Minibinder design against ribosomal protein uL29

The starting design is an 83-residue minibinder with three helices, and it finds no reliable position on its target, large ribosomal subunit protein uL29 from Chloroflexota. All complexes here are modeled, and all binding outcomes are predictions drawn from them, not measurements.

Target sequence: MDVQDIRKMNREDLSKEMEDSHKELMALRFGAATRQLNDTSQISKVRKKIARLNTVIREREILGQEQ

Starting sequence: DEEEEEEEEEEEEREREEREIELGALRFLLSMPDEWDEGNASYPPPFLKKFLELAKKARKLDKDDAKEAFKKLLKKFKEYIST

Predicted starting complex, target first:
């Protein structure tokens, strides 16, 4: 999911996707901390997704617009 | 007897691994407030805000109270990520 896809999402979709992504990140980090995670590249992928979501949300708050 | 020592060492290794898993879970919860403040301060979901606030409060408690608080937090965290 890239920024262009995220910019098409409405407020409710952004909030749900942000919540789902943070839940996924916490599950992955917990698995890594307990030595149960074999593929840590997923942590980086989810962090990048969260960063893209934050960028769009902050832009909309600053500009007061939806794209 | 060497064979008995090998069996005792294998059981001790298993128990040590289980304790390391539990310690990893506690260490994860202890580090959450610091890692969140450094990298994810913007727009955390409300459930994570509550977890972070409770974790910060638990770190300020006396040793025995903090241990109980972190056990409760670990239980809630496991339930949250399971849904």
């Amino acid at each position: 999911m890239d920024v262009q896809d995220i910019r098409k999402m409405n407020r409710e979709d952004l909030s749900k996707e942000m919540e789902d992504s943070h839940k996924e990140l916490m599950a992955l980090r917990f698995g890594a901390a307990t030595r149960q995670l074999n593929d840590t590249s997923q942590i980086s992928k989810v962090r990048k997704k969260i960063a893209r979501l934050n960028t769009v949300i902050r832009e909309r708050e600053i500009l007061g617009q939806e794209q | 007897d060497e064979e008995e020592e090998e069996e005792e060492e294998e059981e001790e290794e298993r128990e040590r691994e289980e304790r390391e898993i539990e310690l990893g879970a506690l260490r994860f919860l202890l580090s959450m407030p610091d890692e969140w403040d450094e990298g994810n301060a913007s727009y955390p979901p409300p459930f994570l805000k509550k977890f972070l606030e409770l974790a910060k409060k638990a770190r300020k408690l006396d040793k025995d109270d903090a241990k109980e608080a972190f056990k409760k937090l670990l239980k809630k965290f496991k339930e949250y990520i399971s849904t």

Each candidate is made from the working design, the best so far, and compared with it. Substitutions are always in the binder.

1. The modeled complex suggests that Y80H loosens binding relative to the starting design. A helix 3 tyrosine becomes a smaller, more polar ring, but neither version settles on the target, so contacts cannot explain the difference. Y80 stays.

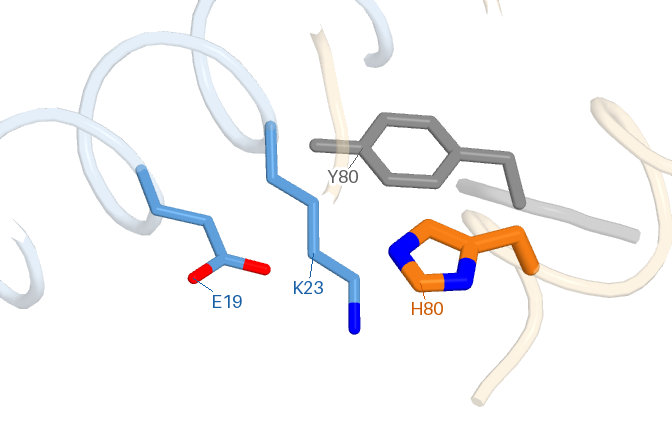
Y80H with target E19 and K23, showing the old side chain in gray, the new one in orange and target residues in blue. Dashes in these pictures mark polar contacts in a single prediction; the text counts only contacts that most of the models share.

2. As a result of E7N, Y43Q and Y80W, predicted affinity increases. The binder now has a defined position, with W80 lying against target K23 and M26, while N7 in helix 1 and Q43 in the loop make no lasting contact. The broad indole plausibly suits those long side chains, though its effect is not isolated. All three substitutions carry forward.

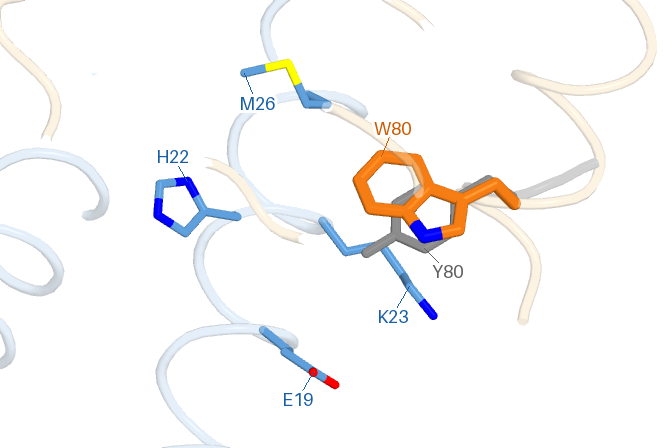
Y80W with target E19, H22, K23 and M26.

3. I21R, L30D and P44L produce tighter predicted binding and join the working design. In helix 1, R21 only grazes target T34, where isoleucine packed, and position 30 stays off the interface. In the loop, L44 meets target H22 as binder W36 leaves it. Binder Q43 also gains target N54, and I81 gains target F30. No single substitution can be credited.

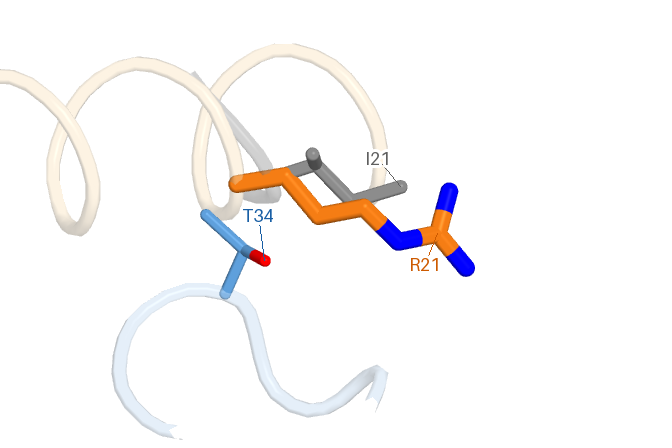
I21R with target T34.

4. M32Y is classed as affinity-reducing in the prediction. The helix 1 methionine only brushes target M26, whereas tyrosine presses against M26 and R29. Binder W80 gains a backbone hydrogen bond to target K23, but I81 loses target F30, so the bulky ring may shift how helix 3 sits. M32 stays.

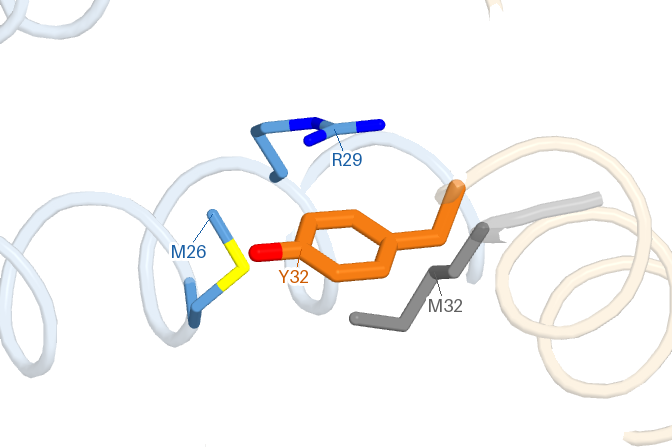
M32Y with target M26 and R29.

5. The modeled complex suggests that F28H leaves binding about the same. The helix 1 phenylalanine covers target R29, F30 and A33, while histidine just reaches R29. New packing by binder R21, E22 and A25 may offset this and the contacts lost by L44, K78 and I81. The working design keeps F28.

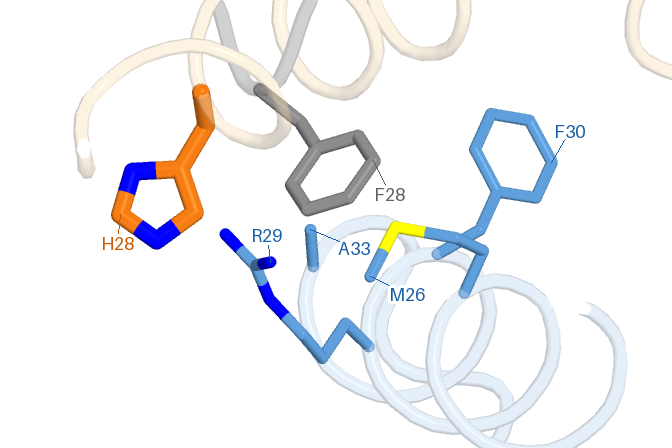
F28H with target M26, R29, F30 and A33.

6. With Q43T, W80I and I81K, predicted affinity roughly holds. T43 hydrogen-bonds to target N54 and touches I57. I80 still meets target K23 and M26, and K81 still meets A27 and F30, presumably through its aliphatic stem. Binder W36 gains contacts while E35, L44 and K78 lose theirs. The candidate is not adopted.

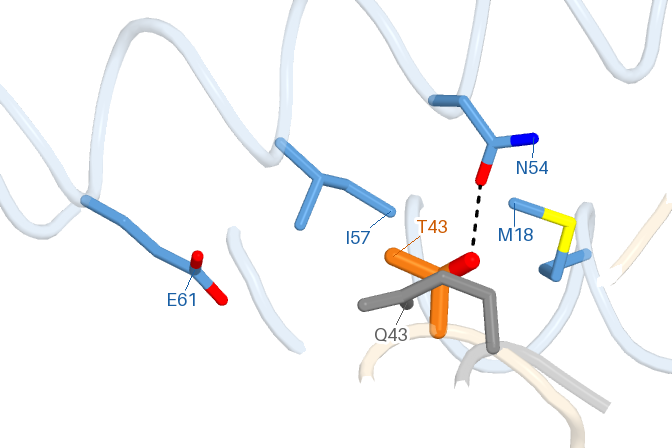
Q43T with target M18, N54, I57 and E61.

7. P45T produces looser predicted binding than the working design. Either loop residue rests on target E19 and H22, and H22 trades packing with binder L44 for a backbone hydrogen bond with Q43. These contacts do not clearly explain the loss, although proline's rigidity may help shape the loop. P45 stays.

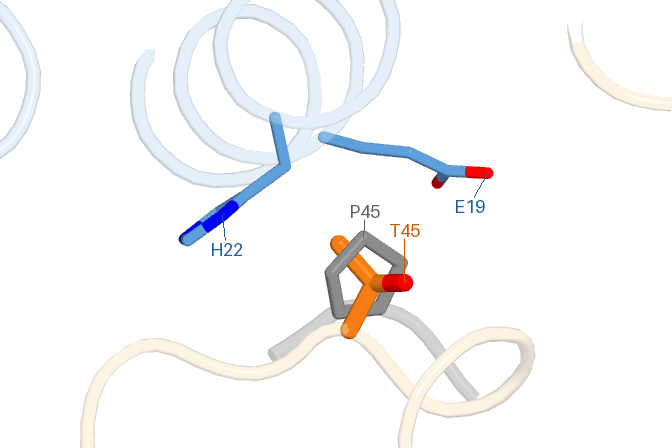
P45T with target E19 and H22.

8. F77L is predicted to be strongly affinity-enhancing. The smaller helix 3 side chain keeps target M26 and gives up F30. Binder F28 now reaches M26 too, and W36 hydrogen-bonds to target H22 and lies against L25. Removing the ring seems to let these aromatics seat better, outweighing the loss of binder E35's salt bridge to target R29 and of packing by L44 and I81. L77 carries forward.

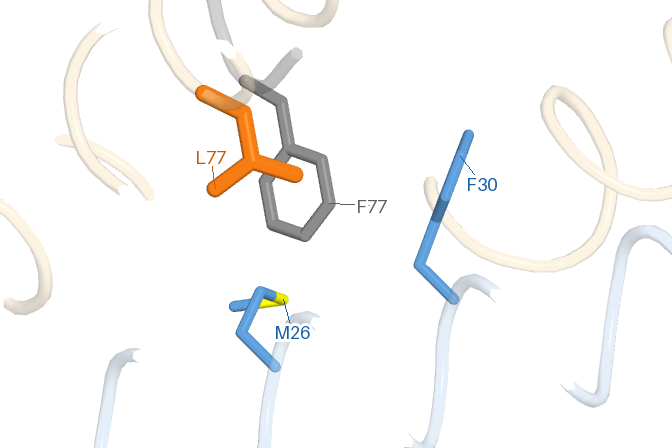
F77L with target M26 and F30.

9. The modeled complex suggests that M32L, P33I and P46K loosen binding. L32 retains target M26, and positions 33 and 46 stay off the interface. Binder W36, however, loses target H22, L25 and M26, although E35 and L48 gain contacts. The prolines flanking the loop may help hold W36 in place. The candidate is dropped.

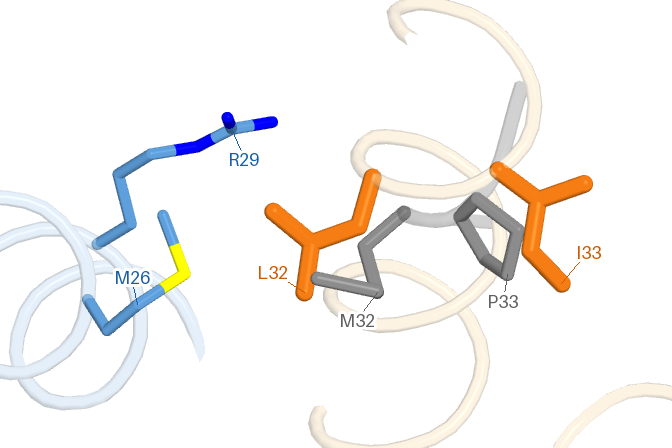
M32L and P33I with target M26 and R29.

10. As a result of E38W, G39D and Q43Y, predicted affinity decreases. Loop residue E38 forms salt bridges with target R29 and R47 and a backbone hydrogen bond with N54, whereas neither W38 nor D39 holds any contact. Y43 spreads across target N54, I57 and R58 and hydrogen-bonds to E61. That apparently fails to repay the lost charge pairing and binder W36's release of target H22 and L25. None is kept.

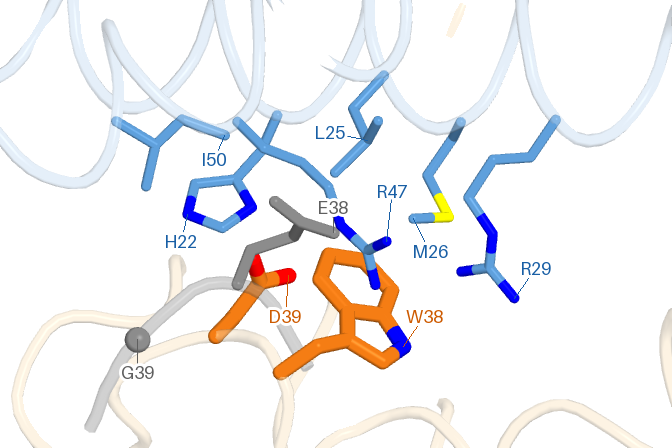
E38W and G39D with target H22, L25, R29 and R47, the old binder laid onto the new pose.

11. W36Y, D37P and E38D produce looser predicted binding and are set aside. Y36 hydrogen-bonds to target R29 but lacks tryptophan's packing, P37 gives up a salt bridge to target R47, and D38 makes no persistent contact. Aspartate keeps the charge, so glutamate's reach may matter, though the neighboring substitutions could equally have reshaped the loop.

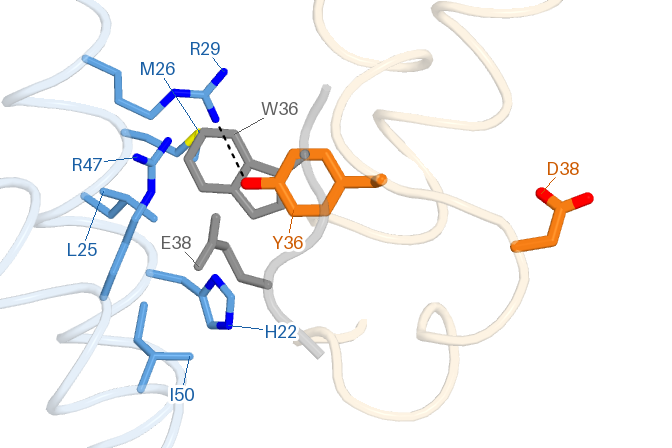
W36Y and E38D with target H22, L25, M26, R29 and R47.

12. R21K, D37I and Q43M are predicted to be strongly affinity-reducing. The binder no longer has a dependable position. In the working design, which stands, R21 lies on target T34 and Q36, D37 pairs with target R47, and Q43 meets target N54. Hydrophobic loop residues may suit these polar partners poorly, but the causes cannot be separated.

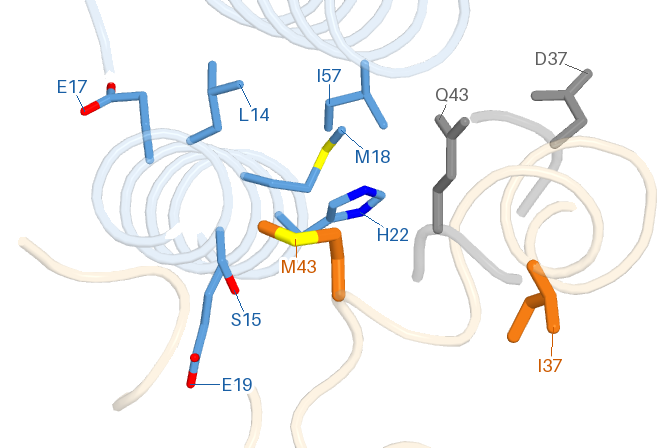
Q43M and D37I with target residues including M18, E19, H22 and I57, the candidate laid onto the earlier design's pose.

13. The modeled complex suggests that S31E, M32L and T83Q tighten binding. Position 31 stays clear of the target, L32 keeps target M26, and terminal Q83 retains a backbone hydrogen bond to target K23 while losing threonine's side-chain bond. Binder E35 gains a backbone hydrogen bond to target R29. These modest shifts leave the cause unclear. All three substitutions carry forward.

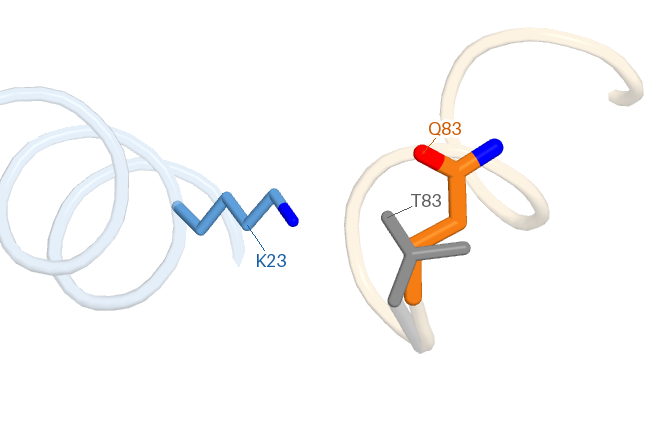
T83Q with target K23.

14. As a result of E6G, W36Y and L74V, predicted affinity falls sharply. Y36 keeps target M26 but loses H22, L25 and R29, and binder E38 also leaves H22. V74 still touches target F30, while G6, off the interface, may weaken helix 1. As in candidate 11, tyrosine appears a poor stand-in for the indole, though it is not tested alone. The working design stands.

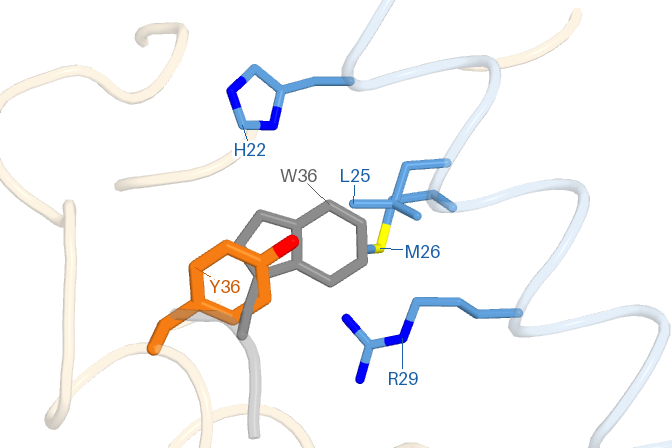
W36Y with target H22, L25, M26 and R29.

15. P45V, L48V and L74S produce much looser predicted binding and are discarded. The candidate cannot be placed reliably. Beforehand, binder P45 and helix 2 residue L48 both meet target H22, and L74 meets target F30. Loosening the loop while trimming hydrophobic side chains may undermine both patches at once.

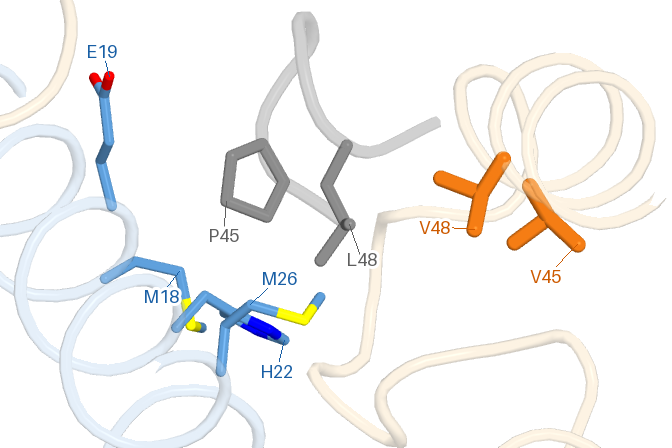
L48V and P45V with target M18, E19, H22 and M26, the candidate laid onto the earlier design's pose.

16. R21N, E38T and K78D are classed as strongly affinity-reducing in the prediction. N21 merely skims target T34, T38 loses all of glutamate's contacts, including the salt bridges, and D78 leaves target F30. Binder W36 also loses its hydrogen bond to target H22. Each replacement is shorter and alters charge, and either feature could contribute. None is kept.

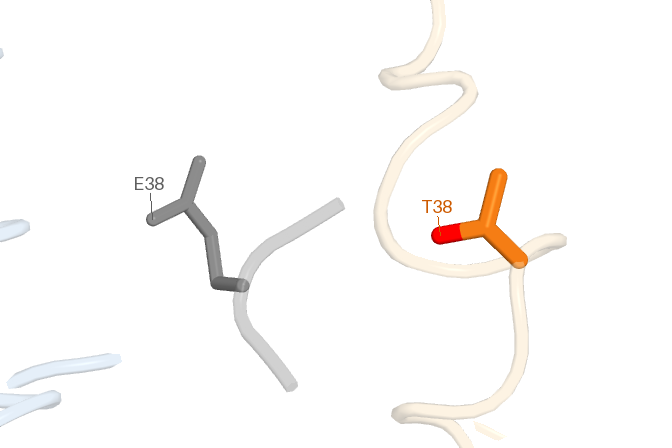
E38T with the old binder laid onto the new pose and no target residue near enough to draw.

17. The modeled complex suggests that E20W, G24V and D37Y greatly loosen binding. In helix 1, W20 swaps a salt bridge with target R35 for packing against T34 and R35, and V24 meets target A33. Y37 loses aspartate's light touch on target R47, while binder E38 slips off target H22 and L25. The added bulk may displace the loop. The candidate is dropped.

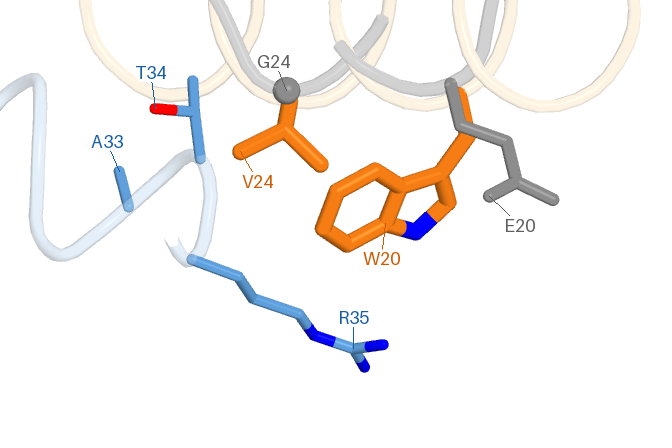
E20W and G24V with target A33, T34 and R35.

The best design overall is candidate 13, which carries E7N, I21R, L30D, S31E, M32L, Y43Q, P44L, F77L, Y80W and T83Q. Its interface is confidently modeled, and its predicted binding is far better than that of the starting design.

Final sequence: DEEEEENEEEEEEREREERERELGALRFLDELPDEWDEGNASQLPPFLKKFLELAKKARKLDKDDAKEAFKKLLKKLKEWISQ

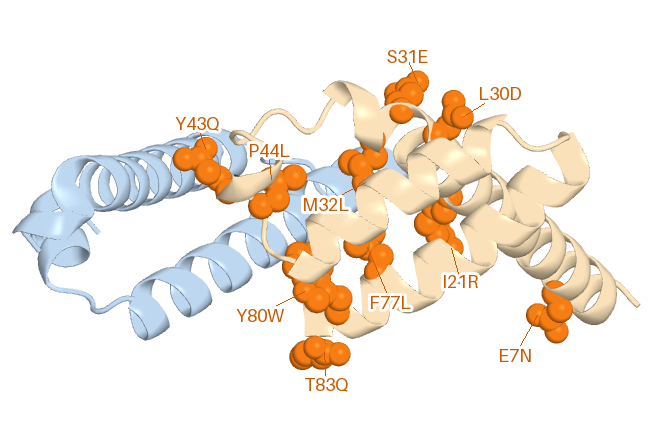
The whole final complex, with the target in pale blue, the binder in pale orange and side chains that differ from the start as orange spheres.

The predictions favor hydrophobic cover for the target's helical face around M26 and F30, supplied by binder A25, F28, L32, L74, L77, I81 and the stem of K78. Fit seems to matter more than size: leucine beats phenylalanine at 77, and tyrosine at 32 fares worse despite touching more. W80 covers target H22 and K23 and hydrogen-bonds to E19, although isoleucine there is tolerated in combination, as is histidine alone at 28.

In the loop, the predictions favor proline at 45, tryptophan at 36 to pack and hydrogen-bond around target H22, L25, M26 and R29, and glutamate at 38 to bridge target R29 and R47. At the polar edge, binder E20 pairs with target R35, and the long R21 lies along target T34 and Q36. Support for positions 20, 21, 36 and 38 comes only from grouped substitutions. With that caveat, the predictions argue against shortening these side chains, replacing the interface acids with hydrophobic residues, or removing the prolines in and around the loop.